# Nanobody mutants against a Mesorhizobium HAD family hydrolase

The target was a HAD family hydrolase from an unclassified Mesorhizobium.

Target sequence: MPRLGRSRSQLQRRPRTVHSKNHQEGDCLMNAITKPIHAMDLAERHKTHFILDCDGVLLDWTGGFRHWVSVNHGIEPSASGPKSWSLFNWLGLPEARCFELIAEFNASQSFGQLSALPGAKEAVAKLKAAGHKLTVLTSCSDDPAAVARRRQNLDGEFDGAFQRIICLALRESKDHWLEVLRGGVWIEDNYKNAMMGVNAGHKTIMLRHLHNADDERSTDSRIHWVDDWRPIVSLFS

Starting nanobody sequence: QLQLVESGGGLVQAGGSMRLSCAASRNVPILYDGWHRQAPGKQRELVAKINFLGTDYADSVKGRFTISRDNTKNTVYLQMNSLKVEDTAVYYCAAQDDKTLEQYWGQGTQVTVSS

Structure prediction before any mutation:
Amino acid sequence: MPRLGRSRSQLQRRPRTVHSKNHQEGDCLMNAITKPIHAMDLAERHKTHFILDCDGVLLDWTGGFRHWVSVNHGIEPSASGPKSWSLFNWLGLPEARCFELIAEFNASQSFGQLSALPGAKEAVAKLKAAGHKLTVLTSCSDDPAAVARRRQNLDGEFDGAFQRIICLALRESKDHWLEVLRGGVWIEDNYKNAMMGVNAGHKTIMLRHLHNADDERSTDSRIHWVDDWRPIVSLFS
Amino acid sequence: QLQLVESGGGLVQAGGSMRLSCAASRNVPILYDGWHRQAPGKQRELVAKINFLGTDYADSVKGRFTISRDNTKNTVYLQMNSLKVEDTAVYYCAAQDDKTLEQYWGQGTQVTVSS
Repeated sequence: MPRLGRSRSQLQRRPRTVHSKNHQEGDCLMNAITKPIHAMDLAERHKTHFILDCDGVLLDWTGGFRHWVSVNHGIEPSASGPKSWSLFNWLGLPEARCFELIAEFNASQSFGQLSALPGAKEAVAKLKAAGHKLTVLTSCSDDPAAVARRRQNLDGEFDGAFQRIICLALRESKDHWLEVLRGGVWIEDNYKNAMMGVNAGHKTIMLRHLHNADDERSTDSRIHWVDDWRPIVSLFS
Repeated sequence: QLQLVESGGGLVQAGGSMRLSCAASRNVPILYDGWHRQAPGKQRELVAKINFLGTDYADSVKGRFTISRDNTKNTVYLQMNSLKVEDTAVYYCAAQDDKTLEQYWGQGTQVTVSS
């Protein structure tokens, strides 16, 4: 059920080739070598405000948790990660115990030492260099120490690229901030949270993971699904 | 391999209309579809593009050209109205694969606008 599969951020958890027969070879080569002026102008004219989830979008909560639970509790969940939002099959434990371990991890110093997801550092740097505004909106904790660790982790991994980092309590809904931050591009890995952005009028992108694969089958047509950060950079840089 | 096949080009009088089609050889997720054109002795230029964010047009064709996509047919269209002699060019469709990021081009179709 999606209830147990709440967002990992809530559980705390990144000229030119001519194909025409009529073309002269010189024209094809010229197009392949030079950047079109309109391409450069479009990048500079379309400054976008990105609103970014953290866990499963920027930071690898699942990898961090897997390592931590192995070291601290002797549990060896599969390296492929969870197959759903519910962790009890992945951990081989009852739900209540899974929630206890998640809460313990999110309260630990390891929560502030998460690695960026593959491609996320480069992508954020490119989007920042292109002049886009970047805000993080994450549901992680109401504990000030955990919030401070999350902020330090994000600032360190991403070289201070975010103009704003909004940390919500684990069960606090993202819909209020999505309404306040109107007109942005919302990137999530949790379908329920993605729909909050759609309903608030954001252009919405879902990052595919094993744990959200089933949601794509019934996805709202306004959500664009991608495998990683590369197509996002291609669209906006 | 994704292949793009343009159709619909030809000769048309100024003020007339023409619709270009670009059919993809297989159903793959597309990040971006576009139409480009290249007039003799000129650089290839973007005419129109479409993605999940919407559509965009070169200033020279705004209000006259419309890009659209039929996902059930894997086909992108360029409706060209109020054609001018300056629109004479070879028109190419382009698509970027959403997963591999490879960019594919059609063979081009000639559009000639006579006065």

Every structure and binding outcome described here was computed, and none was measured in an experiment.

## 1. Phe52→Leu

The change under evaluation was Phe52→Leu in the binder's CDR2 (numbering is sequential along each chain), and the mutant was predicted to bind more loosely than the running best, then the starting design. Phe52 had rested against Ile205, His224 and Leu235 of the target. With leucine, the binder could not be placed reliably. Leucine is also hydrophobic, but it probably lacked the broad, flat face that let a ring span these strand and helix residues. Phe52 stayed.

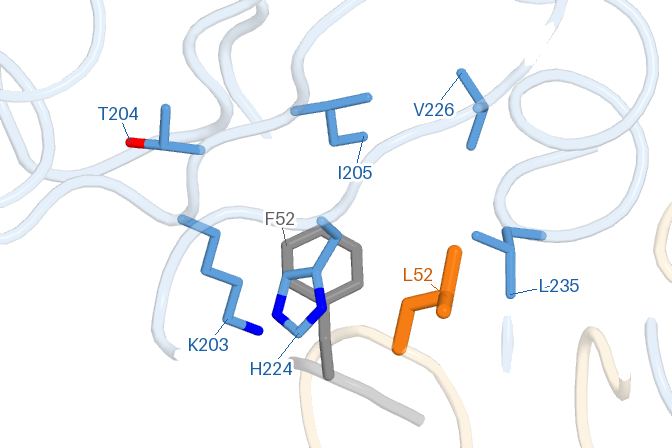
Phe52→Leu, with the old side chain in gray, the new one in orange, and target residues including Ile205, His224 and Leu235 in blue. Dashes in these pictures mark polar contacts in a single prediction; the description keeps to bonds found in a majority of the models.

## 2. Asn51→Met

For Asn51→Met in CDR2, the predicted consequence was that binding worsened sharply. Asn51 had lain against the target's Leu235, a neighbour that might seem to suit methionine, yet the mutant had no dependable bound position. The longer side chain may have crowded the site or disturbed the loop carrying the binder's Phe52. The change was dropped.

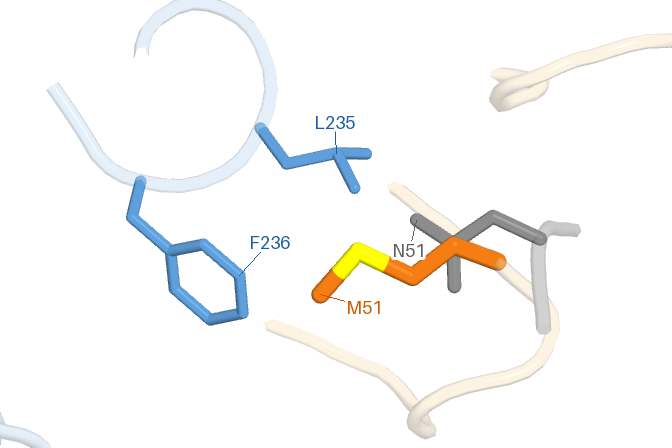
Asn51→Met, shown with Leu235 and Phe236 of the target.

## 3. Asp98→Gln

Computed for Asp98→Gln in CDR3: tighter binding to the target. Asp98 had only grazed the target's His224, Trp225 and Pro231. With the binder in a different pose, Gln98 hydrogen-bonded to His224 and to the backbone of Trp225, and it settled against Pro231.

Glutamine reaches one carbon further than aspartate, carries no charge, and can donate hydrogen bonds as well as accept them. That combination probably suited the polar groups along this target strand. The mutant became the running best.

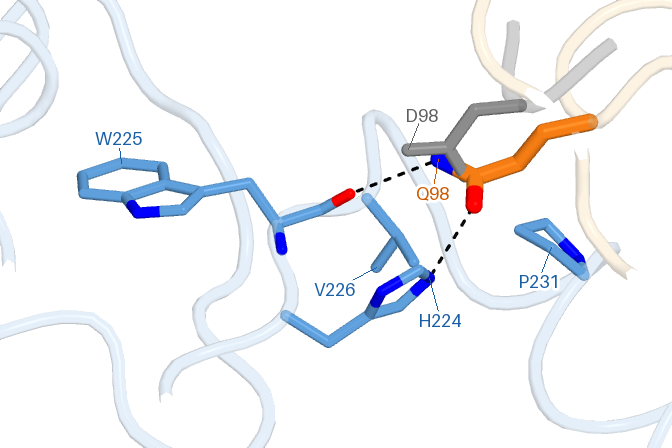
Asp98→Gln, shown with the target's His224, Trp225, Val226 and Pro231.

## 4. Gln98→Trp

The Gln98→Trp mutant was predicted to bind the target far worse. Where glutamine had hydrogen-bonded to the target's His224 and Trp225 and leaned on Pro231, tryptophan yielded no trustworthy arrangement of the complex. Its rigid ring system was probably too bulky for the space and unable to reproduce the bonding of an amide. Gln98 was kept.

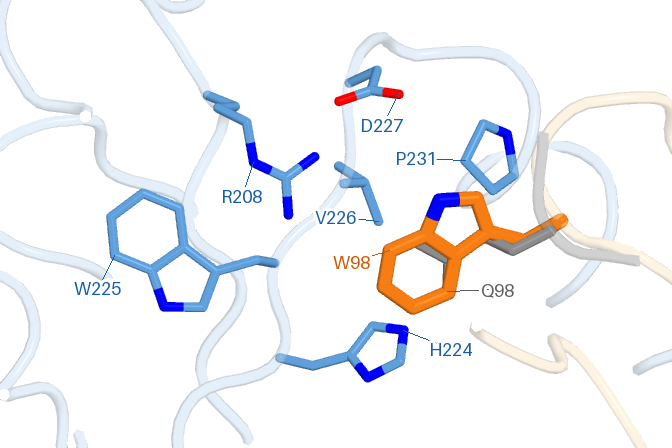
Gln98→Trp, with the mutant laid onto the earlier design's pose near target residues including His224, Trp225 and Pro231.

## 5. Gly54→Ile

As I read the prediction, Gly54→Ile in CDR2 was a loss for binding. Gly54 had made no lasting contact with the target, and Ile54 merely brushed the target's His46 in a shifted pose. Glycine allows backbone angles that a branched residue resists, so the cost may have come from reshaping the loop beside the binder's Phe52 and Leu53. Glycine remained.

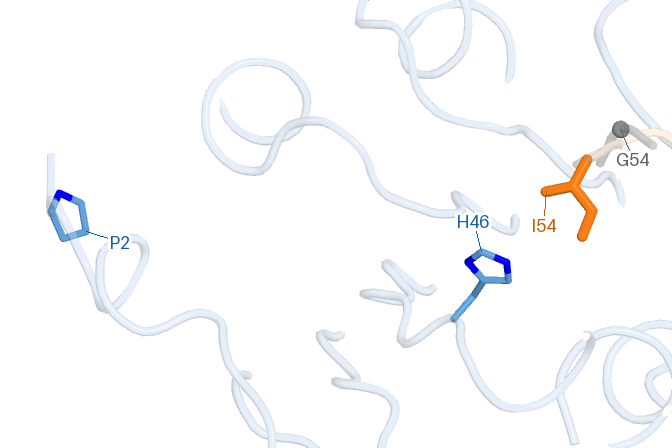
Gly54→Ile, shown with Pro2 and His46 of the target.

## 6. Tyr32→Phe

The Tyr32→Phe mutant, changed in CDR1, was expected to bind about as tightly as the running best. Tyr32 had no consistent partner on the target. Without the hydroxyl, the ring lay against the target's Ala39 and Met40, and the binder adopted a different pose. These new hydrophobic contacts brought no clear benefit, for reasons the contacts alone did not reveal. The change was not carried forward.

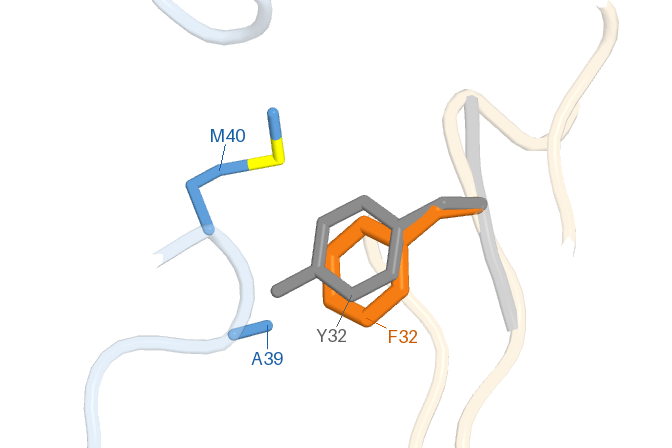
Tyr32→Phe, with the old binder laid onto the new pose beside the target's Ala39 and Met40.

## 7. Tyr57→Arg

Under evaluation here was Tyr57→Arg in CDR2, and the resulting binder was predicted to be about as tight as the running best. Tyr57 had skimmed the target's Arg45, while Arg57 skimmed its Leu42 after a shift in pose. Neither side chain engaged the surface much, which may be why exchanging an aromatic ring for a positive charge mattered so little. Tyr57 stayed.

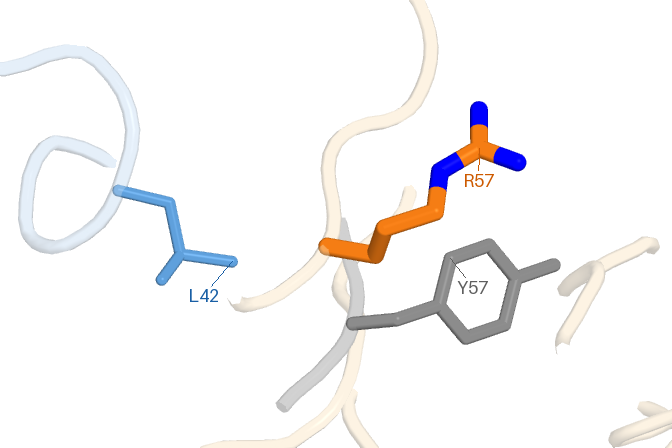
Tyr57→Arg, shown with Leu42 of the target.

## 8. Gln98→Leu

The modelled consequence of Gln98→Leu in CDR3 was that binding worsened. Leucine still sat against the target's His224 and Pro231, but it could not form glutamine's hydrogen bonds to His224 and the Trp225 backbone. The pose shifted, and the binder's Asp56 lost its contact with the target's Leu42.

Taken with aspartate and tryptophan, this result suggested that position 98 needed a slender, neutral side chain with a hydrogen-bonding tip. Gln98 was retained.

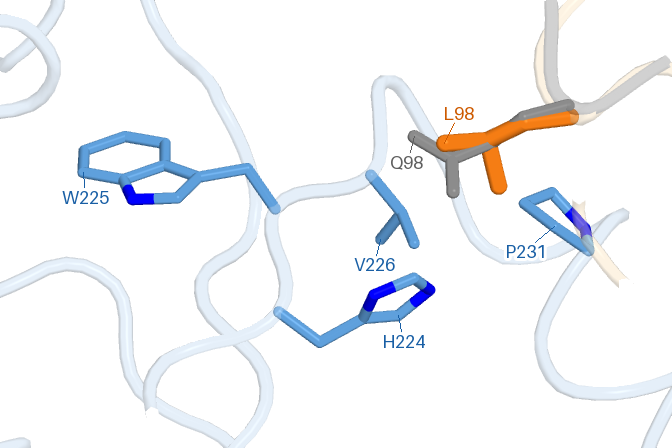
Gln98→Leu, with the old binder laid onto the new pose beside the target's His224, Trp225, Val226 and Pro231.

## 9. Leu31→Trp

Computed for Leu31→Trp in CDR1: much weaker binding to the target. Leu31 had nestled against Pro231 and Leu235, about one turn apart on a target helix. The tryptophan mutant could not be positioned with any certainty. A hydrophobic patch can be limited in room, and the large ring probably overfilled this one. The running best was unchanged.

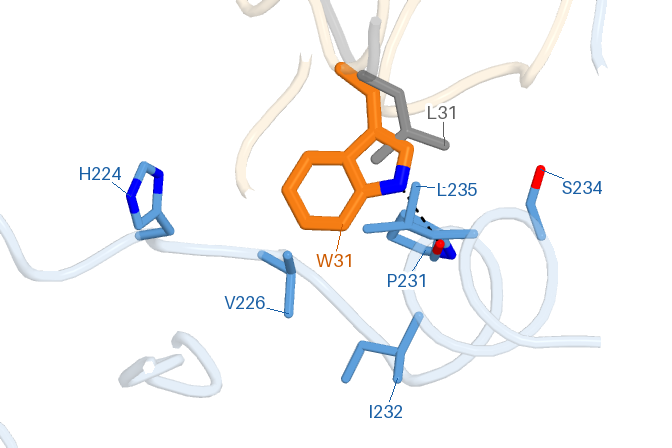
Leu31→Trp, shown with target residues including Pro231, Ser234 and Leu235.

## 10. Leu31→Asp

The Leu31→Asp mutant bound the target far worse in the prediction. No reliable pose emerged to show what replaced leucine's contacts with the target's Pro231 and Leu235. Aspartate is small enough to fit, but burying its charge against nonpolar side chains would be costly. Together with tryptophan, it suggested that both size and hydrophobicity mattered here. Leu31 was kept.

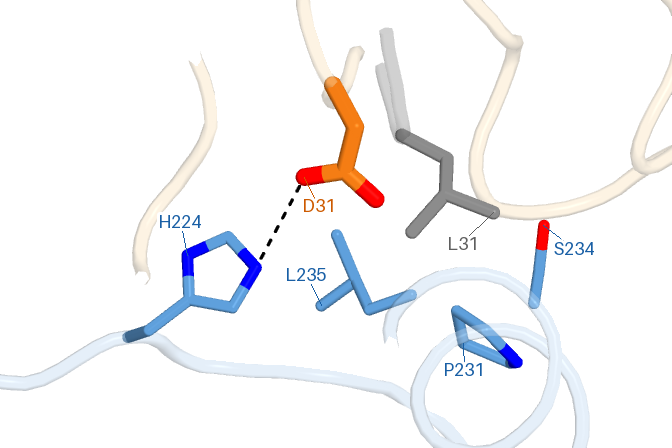
Leu31→Asp, shown with the target's His224, Pro231, Ser234 and Leu235.

## 11. Ala94→Trp

On my reading, Ala94→Trp at the base of CDR3 was a large loss for predicted binding. Neither residue made sustained contact with the target. However, the pose shifted, and the binder's Lys99 lost its backbone hydrogen bond to the target's Arg230. The effect was probably indirect, with a bulky ring in place of a methyl group displacing the loop. Ala94 remained.

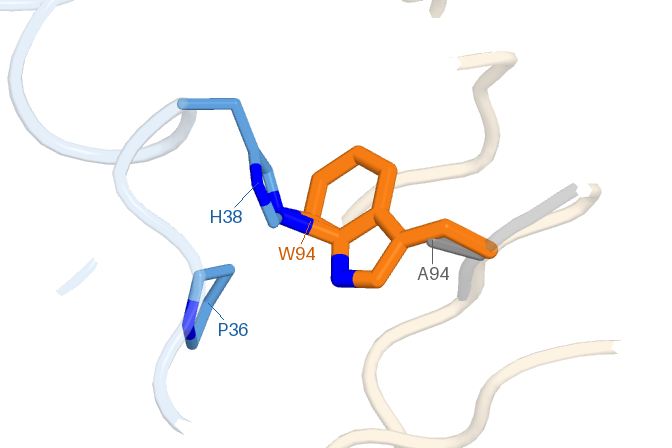
Ala94→Trp, with the old binder laid onto the new pose and the target's Pro36 and His38 drawn.

## 12. Tyr32→Trp

Compared with the running best, the Tyr32→Trp mutant was expected to bind the target more tightly. Tyrosine had lacked a regular contact, and tryptophan touched the target's Leu235 only lightly. The pose shifted, though, and the binder's Leu53 regained a backbone hydrogen bond to the target's Lys203, seen earlier in the starting design.

The larger ring may have helped by adjusting how the neighbouring loop was seated. That would fit the phenylalanine mutant, in which direct packing from this position had not been enough. Trp32 joined Gln98 in the new running best.

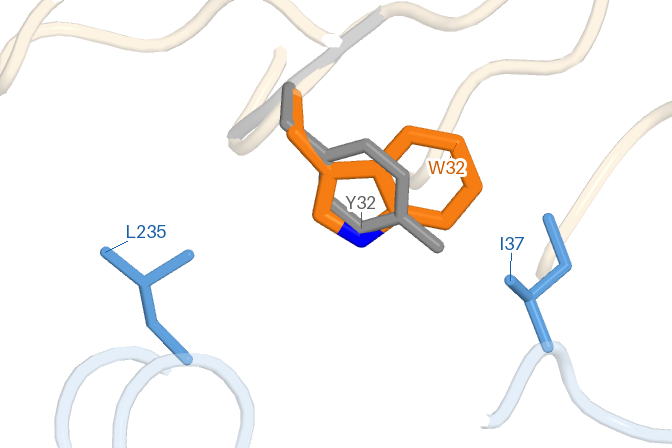
Tyr32→Trp, with the old binder laid onto the new pose and the target's Ile37 and Leu235 drawn.

## 13. Lys99→Tyr

The change being assessed was Lys99→Tyr in CDR3, and it gave a binder predicted to be looser than the running best. The backbone hydrogen bond to the target's Arg230 survived, and tyrosine added packing against the target's Asp227 as the pose shifted.

Lysine's positive charge may have suited that acidic neighbour better. This was uncertain, since the salt bridge between them in the starting design was no longer evident in the running best. Lys99 stayed.

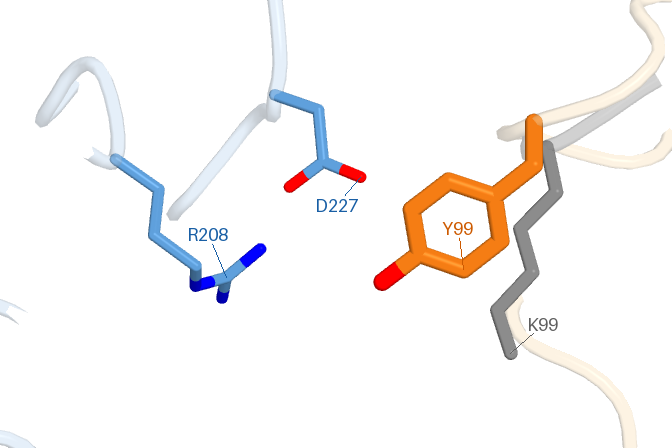
Lys99→Tyr, with the old binder laid onto the new pose near the target's Arg208 and Asp227.

## 14. Leu101→Arg

With Leu101→Arg in CDR3, the computed consequence was that binding worsened greatly. Leu101 had pressed against the target's Arg230 and Pro231, whereas the mutant found no convincing placement. Arginine probably spoiled a nonpolar contact while bringing a positive charge close to that of Arg230. Leu101 was retained.

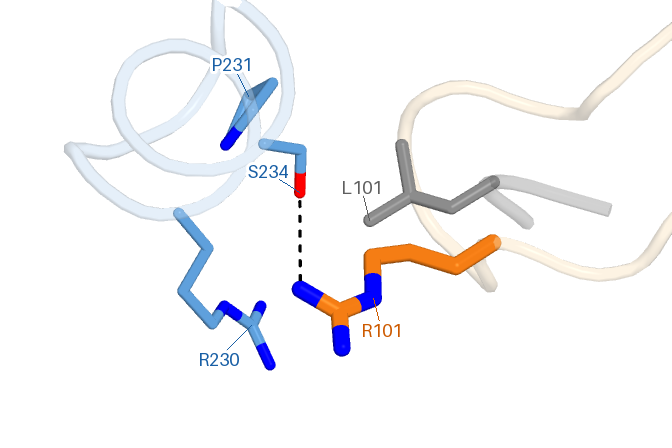
Leu101→Arg, shown with the target's Arg230, Pro231 and Ser234.

## The resulting design

The overall best carried Asp98→Gln and Tyr32→Trp. It was predicted to bind far better than the starting design, with moderate confidence in the modelled interface.

Final nanobody sequence: QLQLVESGGGLVQAGGSMRLSCAASRNVPILWDGWHRQAPGKQRELVAKINFLGTDYADSVKGRFTISRDNTKNTVYLQMNSLKVEDTAVYYCAAQDQKTLEQYWGQGTQVTVSS

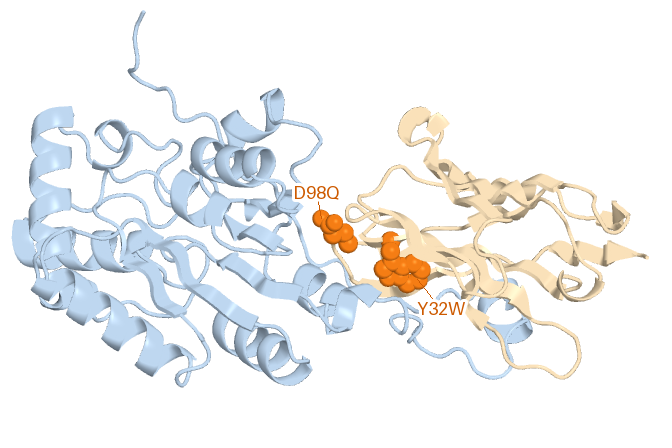
The whole final complex, with the target in pale blue, the binder in pale orange, and the side chains from Tyr32→Trp and Asp98→Gln as orange spheres.

## What this target wants from a binder

The predictions favored well-fitted hydrophobic side chains against the target helix from Arg230 to Phe236 and the adjacent strands. On the binder, this meant a medium-sized aliphatic residue at 31, an aromatic ring at 52, and leucine at 101. They also favored glutamine at 98, hydrogen-bonded to the target's His224 and Trp225 backbone. Tryptophan was preferred at 32, perhaps for seating the loops, and lysine over tyrosine at 99.

Other binder residues made contacts but were never varied. Leu53 met the target's Lys203 and Phe236, Gln96 hydrogen-bonded to its Ser234, Gln103 lay against its Pro36, and Leu46, Lys49 and Asp56 gathered at its Leu42.

The predictions disfavored tryptophan at binder positions 31, 94 and 98, the charged replacements tried at 31 and 101, and leucine at 52 or 98. They also favored keeping the compact Asn51, Gly54 and Ala94, where larger side chains weakened computed binding even though the original residues touched the target little or not at all.